The surface this binder covers is a mixed one: exposed aromatic and aliphatic side chains, spread over strands and loops, with charged groups close by. The target is the heat shock protein HspQ from Alphaproteobacteria, possibly just one domain of it, and the binder is a nanobody, which reaches its target mainly through three variable loops, CDR1, CDR2 and CDR3. The structures and the binding outcomes here all come from computer modelling; nothing has been measured in a laboratory.

Target sequence: MSGKSAKYTVGQLVHNTLLGYRGVVVDVDAHFRVGRAMNAPETRGGVSSCPWYHVLVDGSADLSYVSERNLEPDAEGGPIRHPDVDKYFERLNAGGYVPRRGQVN

Starting binder sequence: QVQLQESGGGLVQAGGSLRLSCAASGNTSGVLFMGWYRQAPGKEREFVAGIISGETDYADSVKGRFTISRDNAKNTVYLQMNSLKPEDTAVYYCAAGLDPLRIAYWGQGTQVTVSS

Predicted complex (target, then binder):
Amino acid sequence: MSGKSAKYTVGQLVHNTLLGYRGVVVDVDAHFRVGRAMNAPETRGGVSSCPWYHVLVDGSADLSYVSERNLEPDAEGGPIRHPDVDKYFERLNAGGYVPRRGQVN
Amino acid sequence: QVQLQESGGGLVQAGGSLRLSCAASGNTSGVLFMGWYRQAPGKEREFVAGIISGETDYADSVKGRFTISRDNAKNTVYLQMNSLKPEDTAVYYCAAGLDPLRIAYWGQGTQVTVSS
Repeated sequence: MSGKSAKYTVGQLVHNTLLGYRGVVVDVDAHFRVGRAMNAPETRGGVSSCPWYHVLVDGSADLSYVSERNLEPDAEGGPIRHPDVDKYFERLNAGGYVPRRGQVN
Repeated sequence: QVQLQESGGGLVQAGGSLRLSCAASGNTSGVLFMGWYRQAPGKEREFVAGIISGETDYADSVKGRFTISRDNAKNTVYLQMNSLKPEDTAVYYCAAGLDPLRIAYWGQGTQVTVSS
């Protein structure tokens, strides 16, 4: 089903076009879901097929939840200032943040 | 700041219906997510239904019976509750924020009692 392809991946830098912030993706849901544990298996069930992303917000301690339609690739580049980056990622390279081993599953 | 006012609760027999409303007032620019949570006596508050940008989610226990909707012009969210069961008895709280991970505002709650 074509609606299952997410545009952005874990570790990718993104910009929220609605609220105007940068961040890094830490998890992806195929549909809008409330209360799902991050990195838990997801079942199909939503009315909409739009992917939703868990994003660490640059310059804050916030974890946000944002629709794919409100995201674009980050044009600024550079590190995300968030206290939880080290919990998810081991380093930043040209292609984005590298997930810690064992967290990719 | 934002104020949330719930209405529509009450006593209803099992199998009946109720419609809850929650109106948000004040500076609602940060009210993107709206949802309903409930708390039964002796239990923890639990998610019931939520809506953001026209997309919805429901707790498994209410899917097919409850419908959430929103009138964005009025910043008002509705919960249509059909086929009510005694297990639905709880105080229902309206919640609002930027998304379900960042709820900033809660209503005072409205009691729903379903008699058998």

Residues are numbered sequentially along each chain, not by an antibody scheme. In the starting model, the target's F32, V34 and W52 form a greasy patch that meets the binder's F33 (CDR1), F47 (framework), I52 (CDR2) and P100 (CDR3). Nearby, the binder's L32 rests on the target's L19, and L101 on L63 and Y65. Around this patch sit charged pairs: binder E55 with target R69, binder D57 with target R33, and binder R102 with target D62. Binder D99 adds a hydrogen bond to the backbone of target Y65. This starting binder is the first baseline. Each design below changes the current baseline, and a design that is predicted to bind better replaces it.

Would you kindly say whether D99Y, a change in CDR3, looks like a gain or a loss for binding?

Result: Seemingly a loss, and a large one by prediction. In the baseline, D99 touches the target's S64 and Y65 and hydrogen-bonds to the backbone of Y65. With Y99 the model finds no binding pose it can trust, so there are no new contacts to read. A likely reason is that tyrosine gives up aspartate's small, negatively charged group for a bulky ring. The baseline keeps D99.

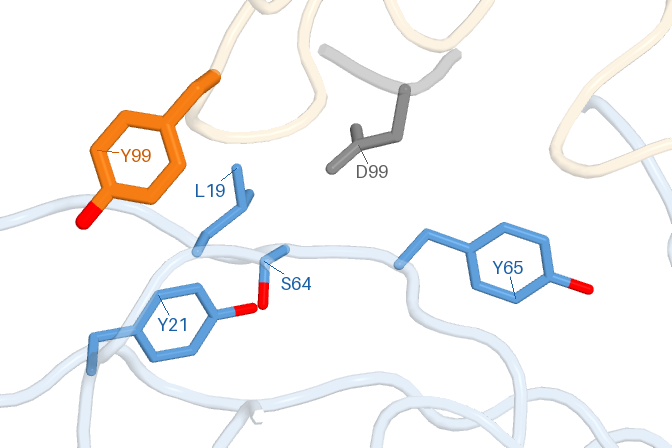
Close-up of D99Y laid onto the earlier design's pose, with the old side chain in gray, the new one in orange and target residues L19, Y21, S64 and Y65 in blue. Dashes in these pictures mark polar contacts in a single prediction; the text goes by what most predictions agree on, which may be fewer bonds.

How does binding shift, if at all, with D57N in CDR2?

Result: It is predicted to shift downward, by a plain margin. D57 pairs its negative charge with the target's R33, touches F32 and hydrogen-bonds to the backbone of V34. N57 keeps only the contact with F32. Elsewhere, the binder's F33 and I52 lose their packing against F32, and I52 also leaves W52, while F47 gains F32, P100 gains W52 and E55 gains a hydrogen bond to S67. Asparagine is close to aspartate in size but neutral, so the lost charge pairing probably matters. D57 stays.

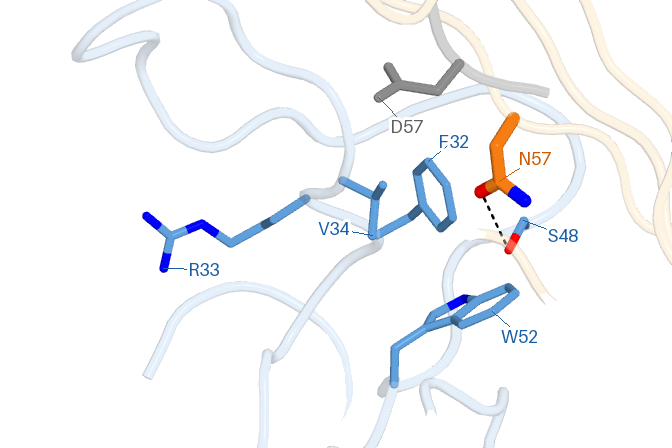
Close-up of D57N with target residues F32, R33, V34, S48 and W52.

Would ordering D57Y, at that same CDR2 position, give a better binder than the baseline?

Result: No, a much worse binder is predicted. The aspartate's links to the target's R33 and V34 are again at stake, but this time the model settles on no dependable pose. Tyrosine, like asparagine, lacks the negative charge that faces R33, and it is far bulkier as well, which may be why the predicted loss is larger. D57 remains in the baseline.

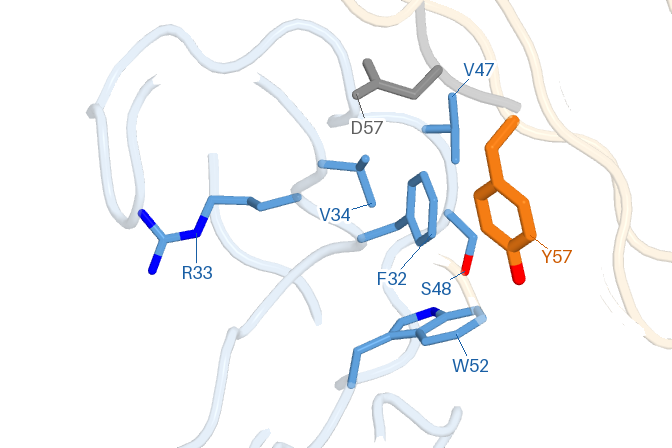
Close-up of D57Y with target residues F32, R33, V34, V47, S48 and W52.

Weaker or stronger: the binder with D99V in CDR3?

Result: Weaker, by a large predicted margin. As with tyrosine at this position, no trustworthy pose emerges. Valine is much smaller than tyrosine, so bulk alone is a poor explanation for both results. What the two share is the loss of aspartate's charge and of its hydrogen bond to the backbone of the target's Y65, and that is the likelier cause. D99 stays.

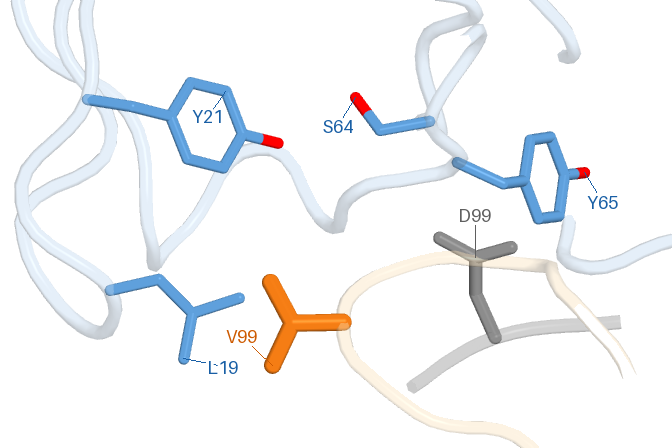
Close-up of D99V laid onto the earlier design's pose, with target residues L19, Y21, S64 and Y65.

Is E55H, in CDR2, an upgrade over the baseline for binding?

Result: No, it is predicted to be a sideways move. E55 pairs with the positive charge of the target's R69, hydrogen-bonds to W52 and touches F32, S48 and W52. H55 still touches F32 and W52, swaps S48 for V47, and replaces the charge pairing with a hydrogen bond to R69. The binder's D57 also gains a hydrogen bond to the backbone of the target's G35. The gains and losses seem to balance. E55 is kept, since the change brings no improvement.

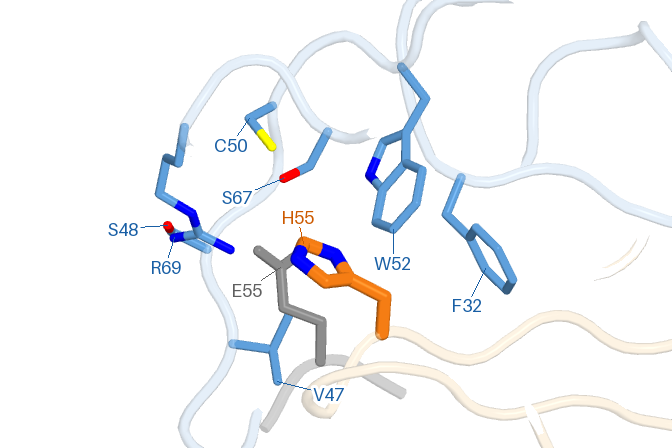
Close-up of E55H with target residues F32, V47, S48, C50, W52, S67 and R69.

If G30R/E55D went into the binder, one change in CDR1 and one in CDR2, would the complex be more or less stable?

Result: More stable, by a plain predicted margin. D55 keeps everything E55 has, including the charge pairing with the target's R69, and adds a hydrogen bond to S48. Next door, the backbone of the binder's T56 now bonds to the backbone of V47. Position 30 has no steady contact with the target before or after. The shorter acid may simply fit better here, but the two changes come together, so the credit can't be divided with certainty. Both R30 and D55 join the baseline.

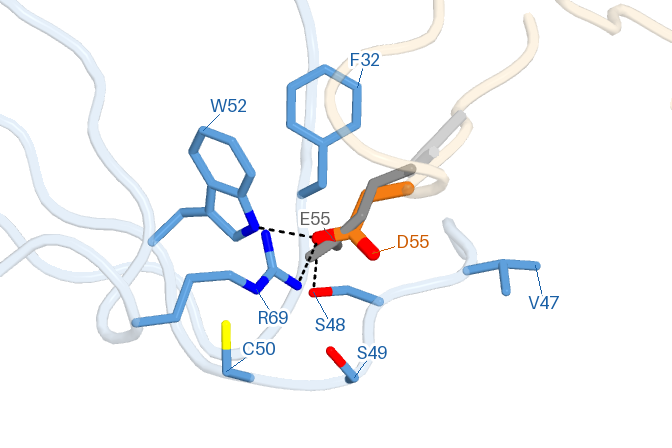
Close-up of E55D with target residues F32, V47, S48, S49, C50, W52 and R69.

Is S53V, in CDR2, a gain or a loss for binding, in the model's view?

Result: Seemingly a loss, of plain size. The contacts hardly account for it: S53 only grazes the target's R69, and V53 does the same. One possible reason is that valine sets a nonpolar side chain beside a charged arginine, where serine at least offers a polar group. S53 stays.

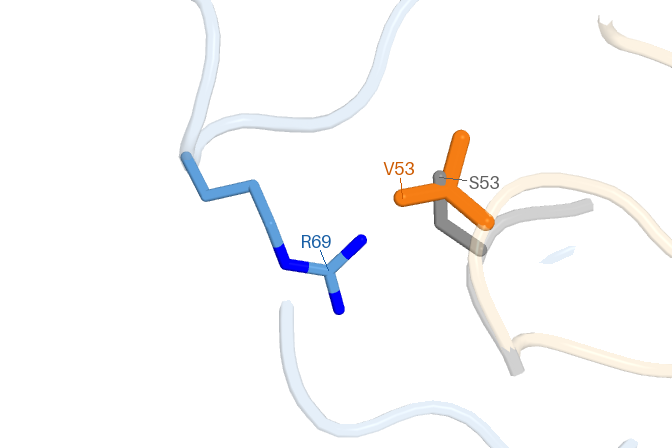
Close-up of S53V with target residue R69.

How does binding shift with D55T, a change to the CDR2 aspartate now in the baseline?

Result: It is predicted to shift sharply downward. T55 still touches the target's F32 and W52, but the charge pairing with R69 is gone, along with the hydrogen bonds to S48 and W52 and the contact with S48. The backbone bond between the binder's T56 and the target's V47 disappears too. Threonine is polar but uncharged, so it can't replace the acid's attraction to R69, which probably explains much of the loss. D55 stays.

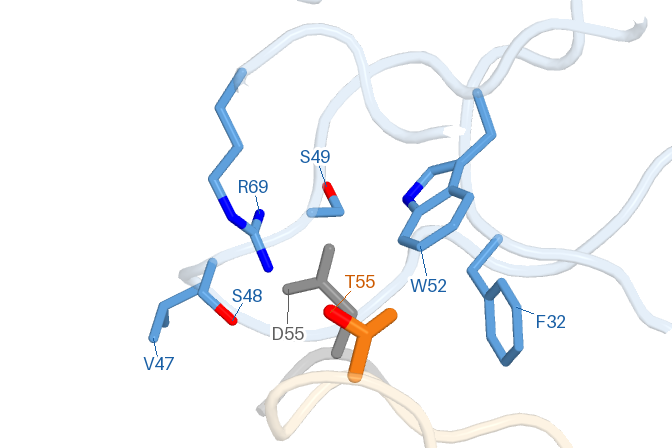
Close-up of D55T with target residues F32, V47, S48, S49, W52 and R69.

Would D55N/R102Y, pairing a CDR2 change with one in CDR3, give a better binder than the baseline?

Result: No, a much worse binder is predicted, with no reliable pose. Both changes remove a charge that pairs with the target: D55 with R69, and R102 with D62. Losing both at once may be what hurts, but this design can't show which change does the damage. D55 and R102 stay.

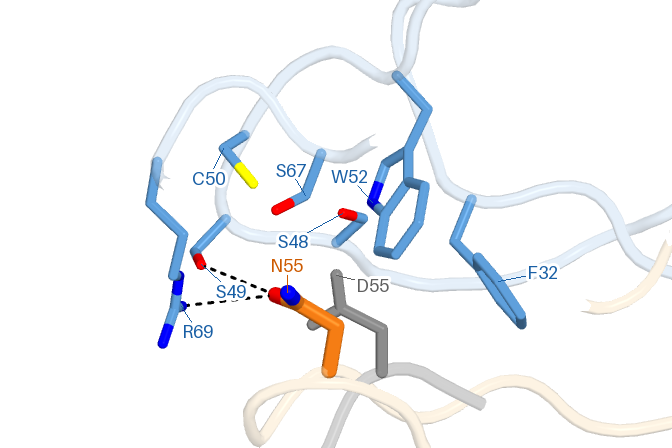
Close-up of D55N with target residues F32, S48, S49, C50, W52, S67 and R69.

Weaker or stronger: the binder with I52P/P100Y, which alters CDR2 and CDR3?

Result: Weaker, by a large predicted margin, and again the model commits to no pose. I52 rests on the target's F32 and W52, while P100 touches F32, V34 and Y65, so both belong to the greasy core of the interface. Reshaping two neighboring parts of that core may be too much, though neither change is tested alone. I52 and P100 stay.

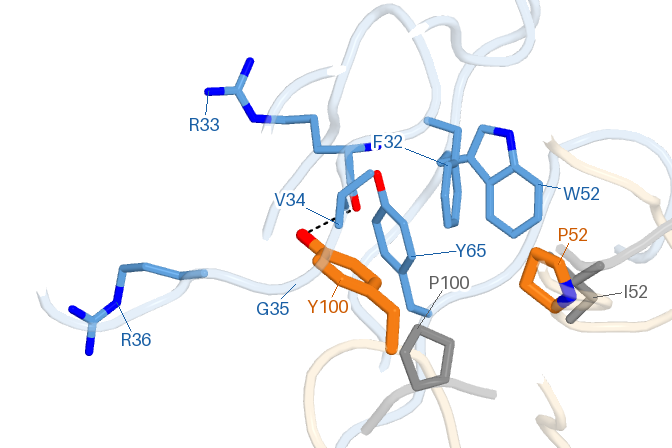
Close-up of I52P and P100Y with target residues F32, R33, V34, G35, R36, W52 and Y65.

Is L32P/G50S, with one change in CDR1 and one in CDR2, an upgrade over the baseline?

Result: No, it is predicted to be a severe downgrade. In the current baseline, L32 lies lightly against the target's L18 and L19, and G50 lightly against F32. P32 keeps only a light touch on L19, and S50 has no steady contact. The binder as a whole also sits differently on the target, so these small local losses don't explain the result by themselves. Proline's rigidity may disturb the CDR1 loop, but the design doesn't separate the two changes. L32 and G50 stay.

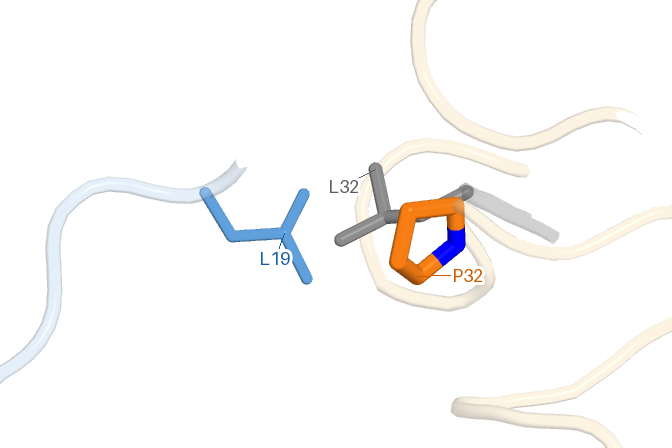
Close-up of L32P, with the old binder laid onto the new pose and target residue L19.

If G50A went into CDR2, would the complex with the target be more or less stable?

Result: Less stable, by a plain predicted margin. Here the contacts are a poor guide. A50 presses more firmly on the target's F32 than G50 does, which looks like a gain, yet the binder's D99 loses its contact with S64. Perhaps even one added methyl group crowds this spot. G50 stays.

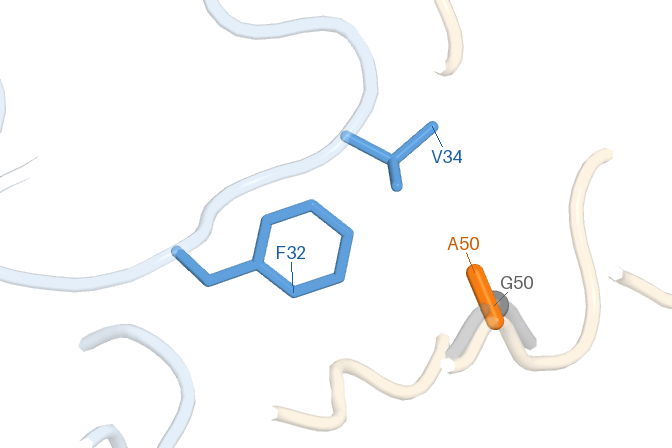
Close-up of G50A with target residues F32 and V34.

Does V31I/T56G, in CDR1 and CDR2, look like a gain or a loss for binding?

Result: Seemingly a loss, and a large one by prediction, with no dependable pose. V31 has no steady contact with the target. T56 holds the target's V47 by a bond from backbone to backbone, which glycine could in principle still make. Glycine is more flexible, though, and may hold the loop less firmly. That remains a guess, since the changes are not tested separately. V31 and T56 stay.

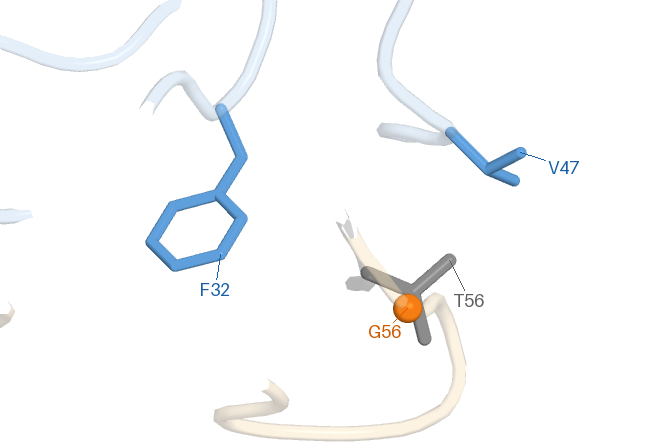
Close-up of T56G laid onto the earlier design's pose, with target residues F32 and V47.

How does binding shift with D55E/D99N, changes in CDR2 and CDR3?

Result: It is predicted to shift sharply downward, and no convincing pose appears. E55 is the starting residue, which on its own supports a modelled interface. N99 keeps aspartate's size but loses its charge, as Y99 and V99 also do, so it is the more natural suspect. The pairing still leaves that unproven. D55 and D99 stay.

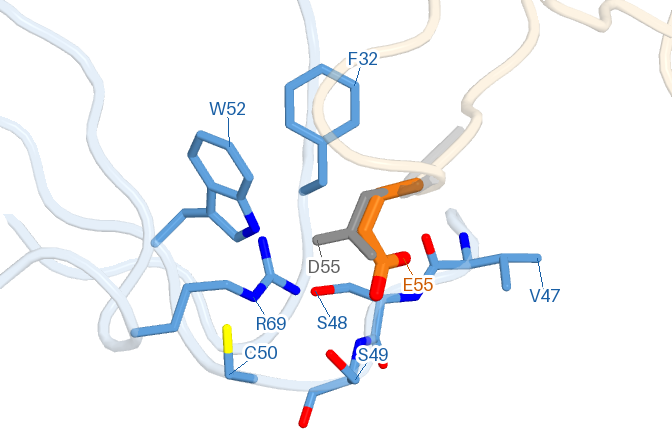
Close-up of D55E laid onto the earlier design's pose, with target residues F32, V47, S48, S49, C50, W52 and R69.

Would ordering R102N, in CDR3, give a better binder than the baseline?

Result: Yes, a better binder is predicted, by a plain margin. R102 pairs with the negative charge of the target's D62 and touches S64. N102 gives up both and hydrogen-bonds to the backbone of L63 instead, while the binder's D99 loses its contact with S64. On a simple count this looks like a poor trade. A possible reason is that the shorter, neutral side chain suits the backbone here better than a long charged one. N102 joins R30 and D55 in the baseline.

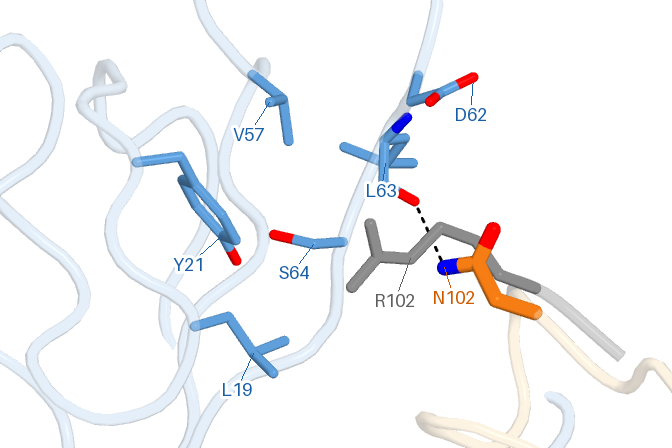
Close-up of R102N with target residues L19, Y21, V57, D62, L63 and S64.

Weaker or stronger: the binder with S53E in CDR2?

Result: Stronger, by a plain predicted margin. S53 only brushes the target's R69. E53 packs against R69, pairs with its positive charge, and hydrogen-bonds to S67 and N70. Opposite charges offer a straightforward reason, and they fit the predicted loss with uncharged V53 as well. E53 joins the baseline.

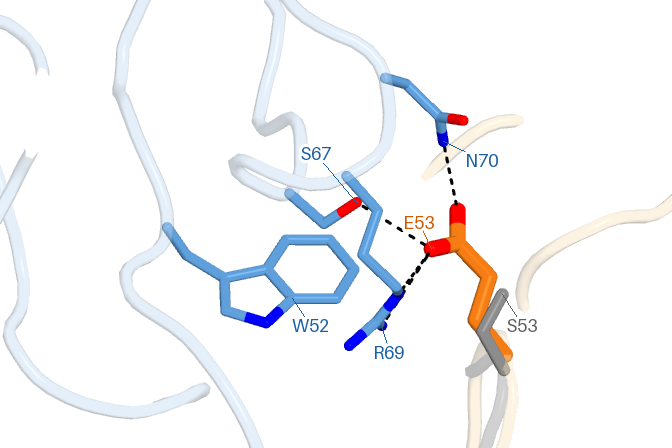
Close-up of S53E with target residues W52, S67, R69 and N70.

The best design overall is therefore the one carrying G30R/S53E/E55D/R102N, and it is predicted to bind far better than the starting binder.

Final binder sequence: QVQLQESGGGLVQAGGSLRLSCAASGNTSRVLFMGWYRQAPGKEREFVAGIIEGDTDYADSVKGRFTISRDNAKNTVYLQMNSLKPEDTAVYYCAAGLDPLNIAYWGQGTQVTVSS

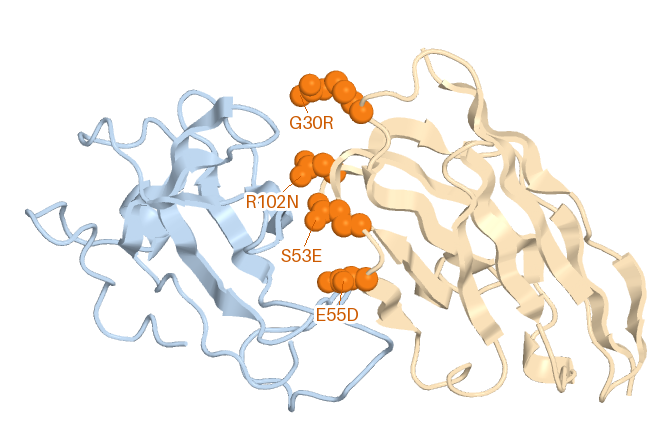
The whole final complex, with the target in pale blue, the binder in pale orange and the side chains that differ from the start shown as orange spheres.

What does this target want from a binder? The predictions favor negative charge in CDR2, facing the target's R69. Position 55 does best with an acid: aspartate is in the best design, glutamate and histidine rank about level in the starting binder, and threonine costs a great deal. Position 53 favors glutamate over serine, and serine over valine.

Position 57 also favors aspartate, next to the target's R33 and the backbone of V34; asparagine is worse and tyrosine much worse. In CDR3, position 99 favors aspartate, which reaches the backbone of Y65. Tyrosine and valine both fail badly there in the model, and asparagine appears only in a failed pair.

Charge is not always the answer. At position 102, asparagine bonded to the backbone of L63 is preferred to arginine paired with D62. Position 50 favors glycine, since even alanine is predicted to cost binding.

The greasy core, where the binder's F33, F47, I52, P100 and L101 meet the target's F32, V34, W52, L63 and Y65, is best left alone on present evidence, although its only test changes I52 and P100 together. The value of R30 is likewise unsettled, because it arrives with D55 and touches nothing steadily.

Above all, the predictions advise against trading the acids at 55, 57 and 99 for uncharged side chains merely to gain bulk or grease, and against judging a change by its number of contacts alone.